An antibody Fv against an Enterobacterales acyltransferase

The binder covers a patch of this acyltransferase made of short strands, the neighbouring loops and the N-terminus of the chain shown. Acidic side chains and arginines lie there among a few nonpolar ones. All structures and effects on binding described here are computed, not measured.

Target sequence: EFLPNTRISNSAVVFARERLDVEDHVFIGHFSVLDATYGLRIGEGCQIGFFTGVFTHSSHAAIRLYGREYVNVPHKQAYFTAPVEIGRYCFIGAHATLLPGTRLGKGSVVSAYSLVQG

Starting Fv: VH: QVQLVQSGAEVKKPGASVKVSCKASGYTFTDHRMNWVRQAPGQGLEWMGWILARFESTNYAQKVQGRVTMTADTSTSTAYMDLRSLRSDDTAVYYCARASGPIYSNKLGGLDVWGQGTTVTVSS VL: DIVMTQTPLSLSVTPGQPASISCKSSQSLLRDNGKNSLYWYLQKPGQPPQLLIYEGSNRASGVPDRFSGSGSGTDFTLKISRVEAEDVGIYYCMQNRYKKATFGQGTKVEIK

Binder residues carry HC or LC, for heavy or light chain, and are numbered sequentially along each chain. Residues without a prefix belong to the target. Each mutant is built on and compared with the incumbent, the best design so far.

What does LC K99->R do in CDR-L3? It is predicted to be beneficial, and the mutant becomes the incumbent. The lysine lies against L3, pairs with D21 and hydrogen-bonds to the V22 backbone. Arginine gives up the V22 bond but forms salt bridges with both D21 and E23, while HC S57 loses its bond to E23. The broader guanidinium group probably suits these neighbouring carboxylates, despite the nearby positive charge of R41.

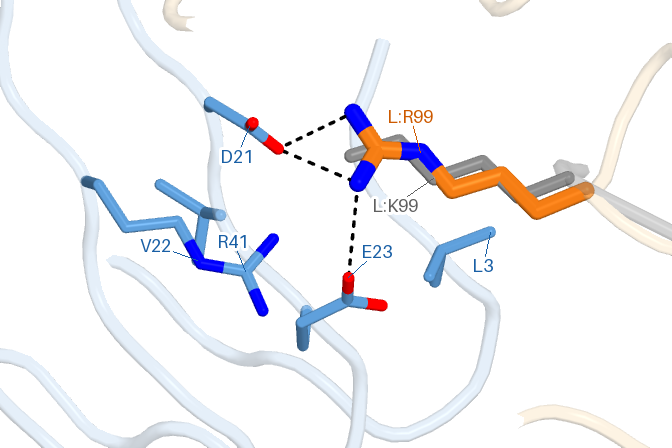
LC K99->R, with the old side chain gray, the new one orange, and target residues L3, D21, V22, E23 and R41 blue. Here and below, any dashes link polar atoms that lie close in one sampled model; a bond that most other predictions lack is treated as absent in the text.

How does HC F55->Y + HC Y104->F fare? The modelled interaction gets stronger, and both substitutions are kept. In effect, a hydroxyl moves from CDR-H3 to CDR-H2. HC F104 still rests against G39, L40, R41, P83 and E85 but loses the tyrosine's hydrogen bond to E85. HC Y55 gains such a bond while staying against R41 and E85, and HC S57 lets go of R41. E85 may be better served from CDR-H2, though neither change is tested alone.

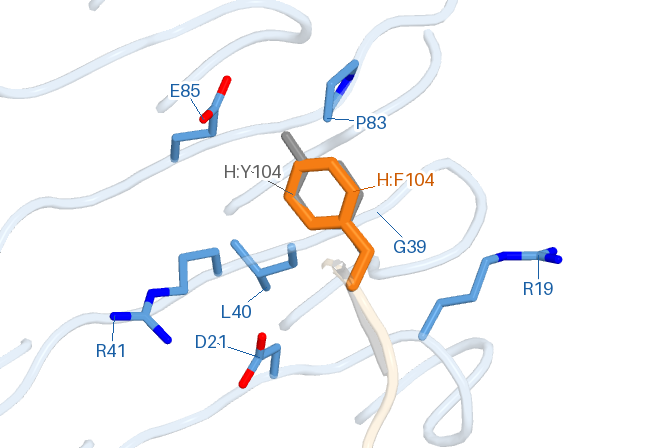
HC Y104->F with target residues including G39, L40, R41, P83 and E85.

What about HC F104->H + LC D32->E? The pair is predicted to be strongly deleterious, and the model cannot place the binder reliably. Histidine puts a smaller, more polar ring at the site around L40 and P83. Glutamate lengthens a CDR-L1 residue that hydrogen-bonds with E1 despite their shared charge. Either could be responsible.

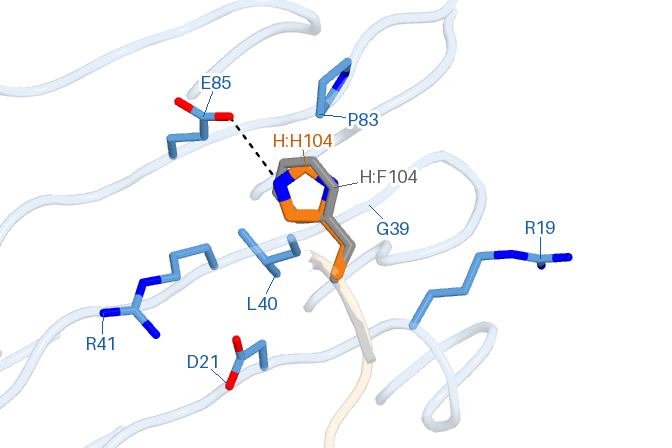
HC F104->H with target residues including L40, R41, P83 and E85.

What follows from HC S105->R + HC N106->I + LC Y98->G? The modelled interaction gets much weaker, with no trustworthy arrangement of the complex. In CDR-H3, a small serine skimming E18, L20 and D21 becomes bulky, and the asparagine against E18 becomes nonpolar. In CDR-L3, the ring covering L3 and P4 disappears. Crowding and lost packing are both plausible causes.

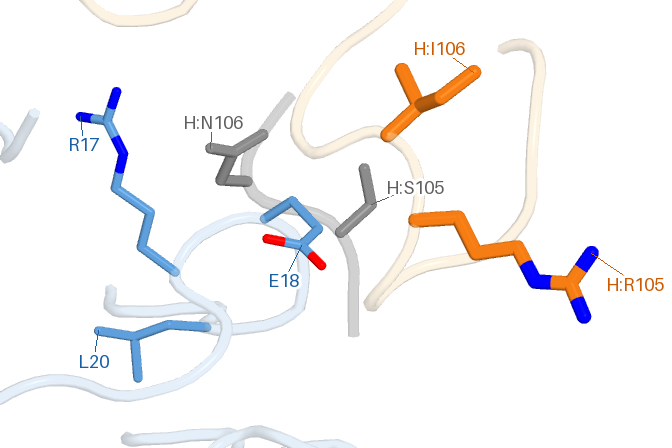
HC S105->R and HC N106->I, laid onto the earlier design's pose, with R17, E18 and L20.

And HC N106->S by itself? This is predicted to be neutral, so the incumbent stays. Like asparagine, serine lies against E18 and makes a main-chain hydrogen bond with it. It adds a side-chain bond to the E18 backbone, without evident benefit. The amide thus appears dispensable.

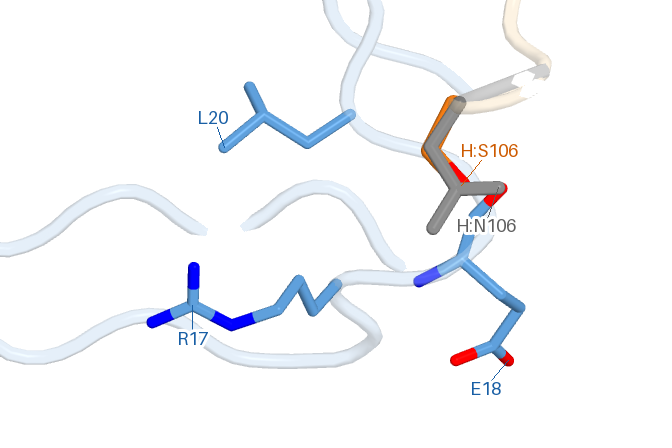
HC N106->S with R17, E18 and L20.

What happens with HC F104->Y + LC D32->S? The modelled interaction weakens sharply, and the binder's placement becomes uncertain. Serine shortens and neutralises the residue beside E1. Tyrosine was accommodated at HC 104 earlier, but it now accompanies HC Y55, so the two hydroxyls might compete near E85. The contacts cannot settle the cause.

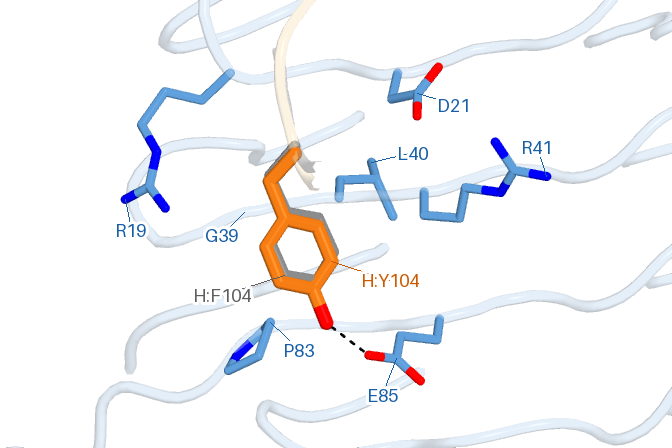
HC F104->Y with target residues including L40, R41, P83 and E85.

How about HC Y55->N + LC D32->F? The prediction is strongly deleterious, with no dependable docking. Asparagine removes the ring against R41 and is probably too short to preserve the bond to E85. Phenylalanine brings a large nonpolar group next to the charged E1. Their effects cannot be separated.

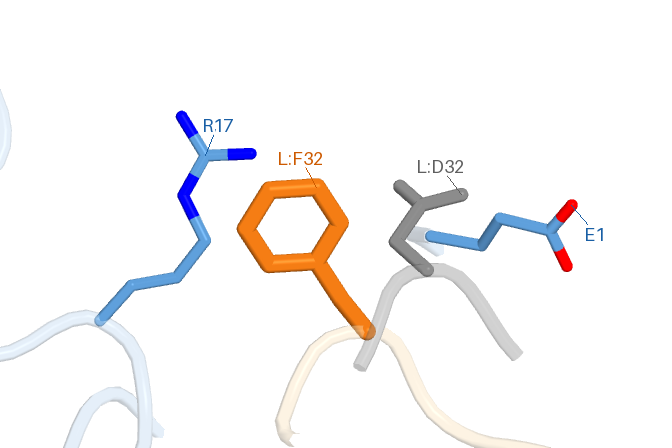
LC D32->F with E1 and R17.

What does HC K107->H do in CDR-H3? The modelled interaction is essentially unchanged, and the substitution is not kept. Neither residue makes lasting contact with the target, which probably explains the indifference.

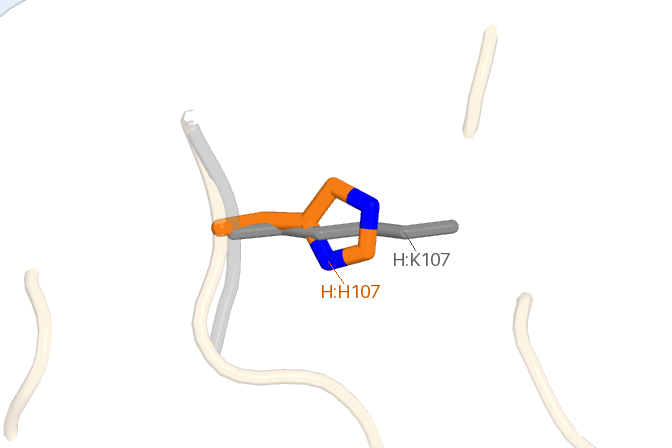
HC K107->H, with no target residue close enough to be drawn.

What comes of LC R99->L? It is predicted to be highly deleterious, and the model finds no convincing complex. Leucine could in principle still touch L3, but it cannot pair with D21 or E23. Since this is the only substitution, it is good evidence that the site favours a long, positively charged side chain.

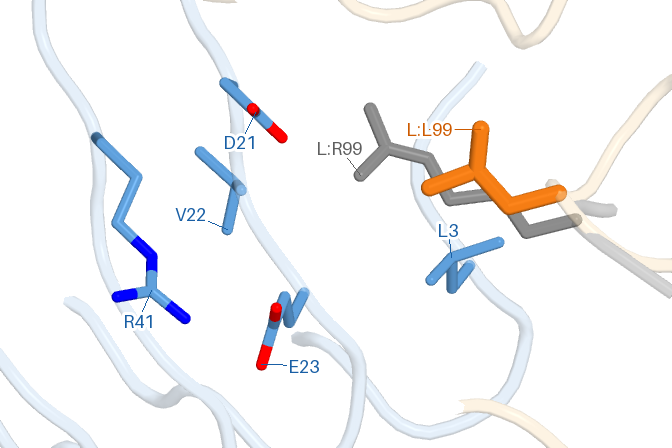
LC R99->L with L3, D21, V22, E23 and R41.

How does HC E56->D + HC F104->Y + LC R31->W + LC R97->N turn out? The modelled interaction gets far weaker, leaving the binding geometry unresolved. LC R31 in CDR-L1 lies against E1 and LC R97 in CDR-L3 forms a salt bridge with it, so the mutant strips positive charge from around that glutamate. It also restores the hydroxyl at HC 104 and shortens a CDR-H2 residue that grazes R88. No single change can be blamed.

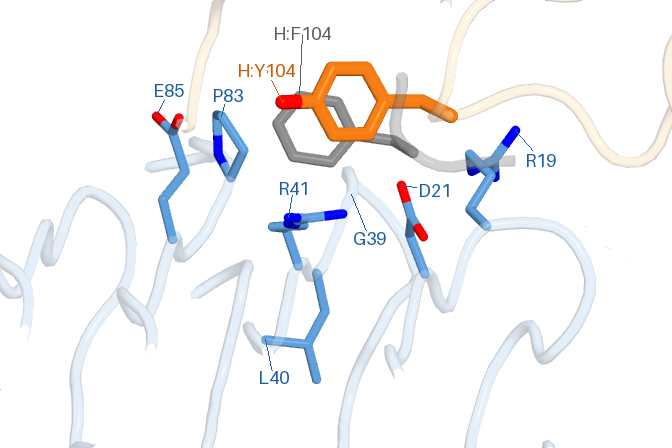
HC F104->Y, laid onto the earlier design's pose, with target residues including L40, R41, P83 and E85.

What about HC N106->Q + LC R31->F + LC R97->P + LC R99->Q? This set is predicted to be severely deleterious, and no reliable complex emerges. It removes the arginines facing E1, D21 and E23, lengthens the residue beside E18 and constrains CDR-L3 with proline. Lost charge pairing is a likely contributor, consistent with the leucine result at LC 99.

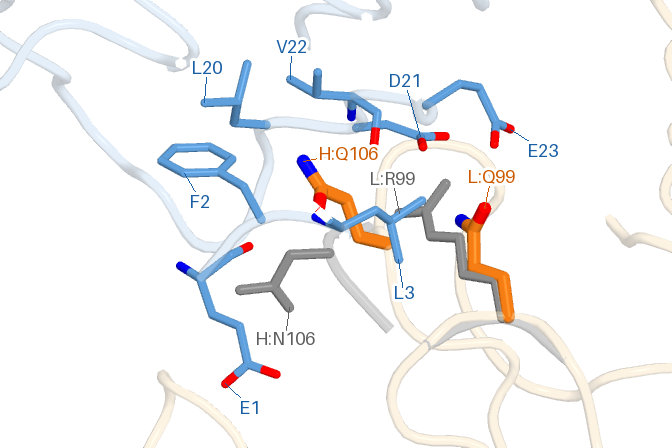
LC R99->Q and HC N106->Q, laid onto the earlier design's pose, with target residues including E1, L3, L20, D21 and E23.

What does HC G101->R + HC N106->S + HC K107->H do to CDR-H3? The combination is predicted to be beneficial and becomes the incumbent. HC S106 keeps the main-chain bond and adds one to the E18 side chain, which LC N33 now also engages. HC H107 brushes E18, and the HC F104 backbone gains a bond to D21. HC R101, like the glycine, has no persistent target contact. Because the other two substitutions were neutral separately, the gain may reflect an indirect effect of the arginine or a joint adjustment of the loop.

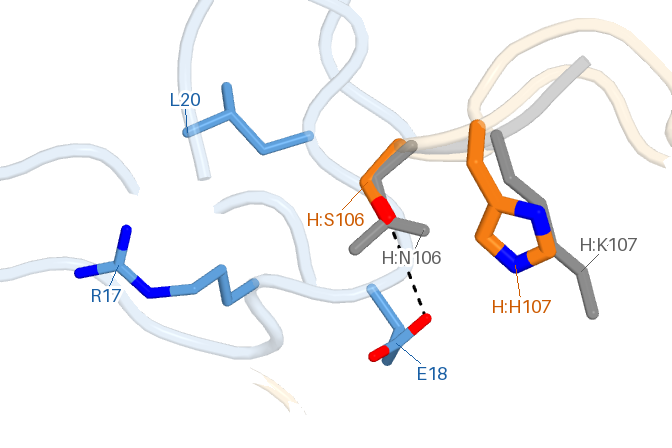
HC N106->S and HC K107->H with R17, E18 and L20.

What is the effect of LC D32->K alone? The predicted effect is neutral, and the incumbent stands. Lysine stays against E1 and removes the like-charge pairing, but loses the hydrogen bond to its backbone. Elsewhere, HC S106 gains a bond to the E18 backbone and LC Y98 leaves P4. These changes may cancel, and an acid is evidently not required here.

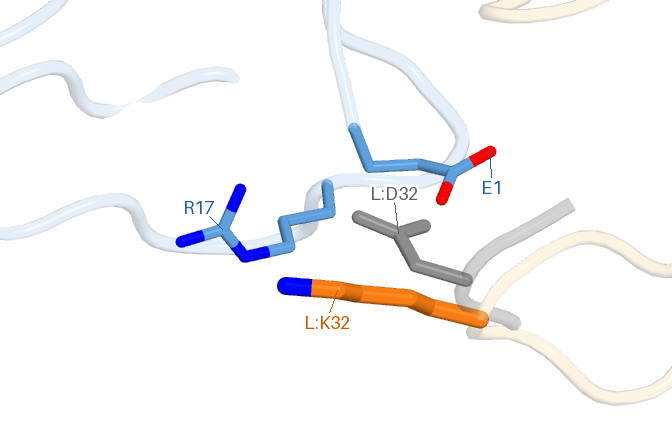
LC D32->K with E1 and R17.

How does HC Y55->E + HC F104->Q fare? The modelled interaction becomes much weaker, and the binder has no well-defined position. Both rings that lie against R41 and E85 give way to flexible polar chains, and the new glutamate brings negative charge toward E85. Lost packing and repulsion could each contribute.

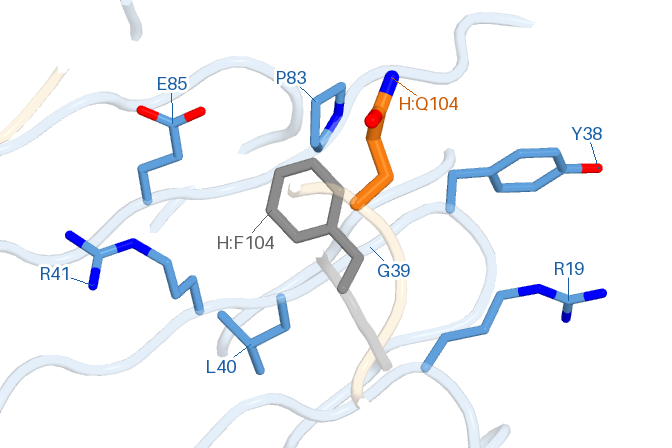
HC F104->Q with target residues including G39, L40, R41, P83 and E85.

What happens with HC E56->D + LC D32->K + LC N36->S + LC R97->K? The modelled interaction strengthens, and all four substitutions are carried forward. HC D56 makes a backbone hydrogen bond to R88, where the glutamate had no stable contact. LC K32 leaves E1 and sits near the like-charged R17, while LC K97 touches E1 without the arginine's salt bridge. LC 36, in CDR-L1, has no regular target contact before or after. The R88 bond and relief of repulsion at E1 may help, but these mixed changes do not fully explain the gain.

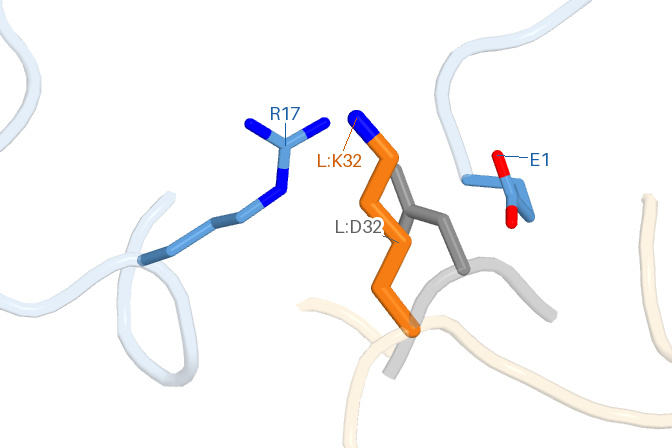
LC D32->K with E1 and R17.

What about HC S57->N + HC S105->K + LC K32->D + LC R99->N? The mutant is predicted to be strongly deleterious. In CDR-H2, HC N57 turns slight contacts with E23 and R88 into hydrogen bonds. LC D32 pairs with R17 but again abuts E1, and HC K105, like the serine, only skims the stretch from E18 to D21. LC N99 keeps L3 but loses the salt bridges to D21 and E23. HC R33 also releases E23, HC D56 loses R88, and LC N33 no longer rests against E18. The lost charge pairs probably outweigh the new bonds.

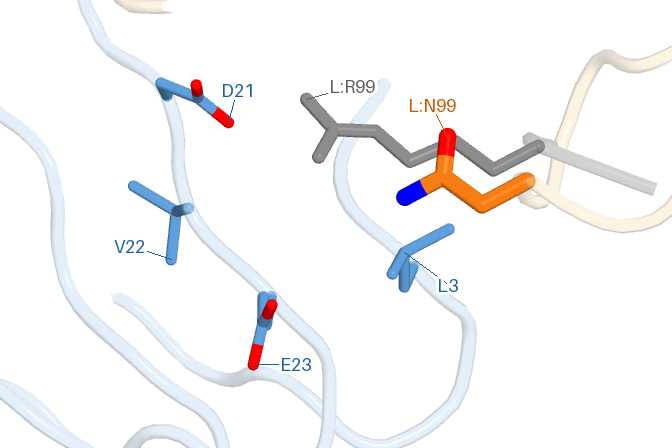
LC R99->N with L3, D21, V22 and E23.

What does HC R54->W + HC S106->F do? It makes the modelled interaction far weaker, so the incumbent remains. In CDR-H2, tryptophan contacts and hydrogen-bonds to E85 and removes the like charge near R103, but sacrifices the salt bridge with E85. HC F106 abandons the hydrogen bonds to E18 and lies against E1 and L3. HC S57 gains a bond to E23, but the links from HC R33 to E23, HC D56 to R88 and HC F104 to D21 vanish. The added bulk may shift the whole interface, though neither substitution is isolated.

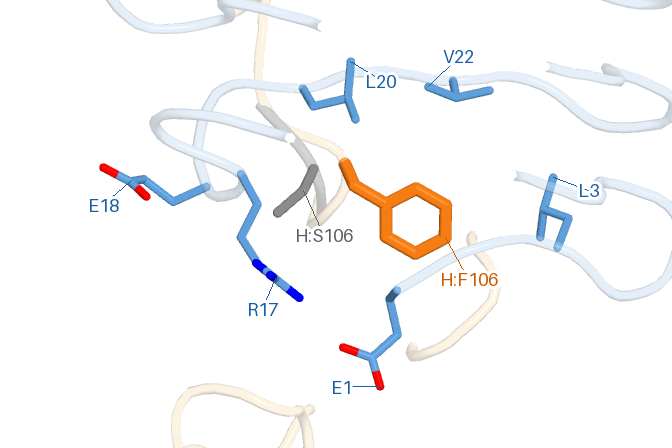
HC S106->F with target residues including E1, L3, R17 and E18.

The best design overall is the incumbent completed by HC E56->D + LC D32->K + LC N36->S + LC R97->K. It also carries LC R99, HC Y55, HC F104, HC R101, HC S106 and HC H107. Its interface is confidently modelled, and its predicted binding is far stronger than that of the starting Fv.

Its sequence: VH: QVQLVQSGAEVKKPGASVKVSCKASGYTFTDHRMNWVRQAPGQGLEWMGWILARYDSTNYAQKVQGRVTMTADTSTSTAYMDLRSLRSDDTAVYYCARASRPIFSSHLGGLDVWGQGTTVTVSS VL: DIVMTQTPLSLSVTPGQPASISCKSSQSLLRKNGKSSLYWYLQKPGQPPQLLIYEGSNRASGVPDRFSGSGSGTDFTLKISRVEAEDVGIYYCMQNKYRKATFGQGTKVEIK

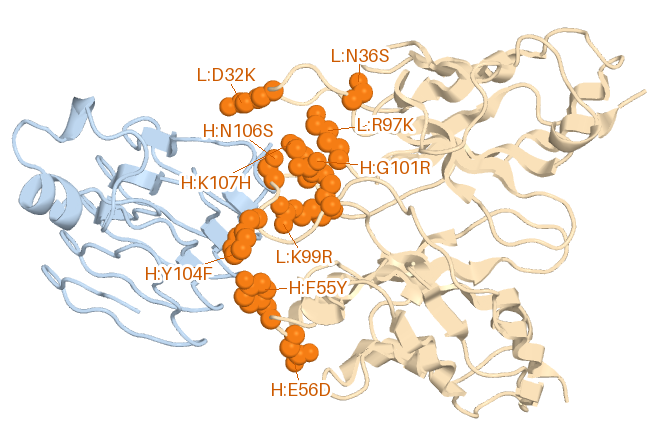
The whole final complex, with the target pale blue, the binder pale orange and side chains that differ from the start as orange spheres.

What, then, does this target want from a binder? The predictions favour positive charge facing D21 and E23, supplied by HC R33 and, on the clearest evidence, arginine at LC 99. They favour aromatic rings around R41 and E85, with phenylalanine at HC 104 reaching L40 and P83, and tyrosine at HC 55 bonding to E85 alongside the salt bridge from HC R54. E18 appears to suit a small polar residue at HC 106, supported by LC N33. At the N-terminus, the best design has LC Y98 against L3 and LC K97 against E1.

The predictions argue most directly against an uncharged residue at LC 99. With less certainty, because these changes came in combinations, they also disfavour replacing the rings at HC 55 and HC 104 with smaller polar groups, pairing tyrosines at those positions, adding bulk at HC 105 or HC 106, and stripping the positive residues around E1.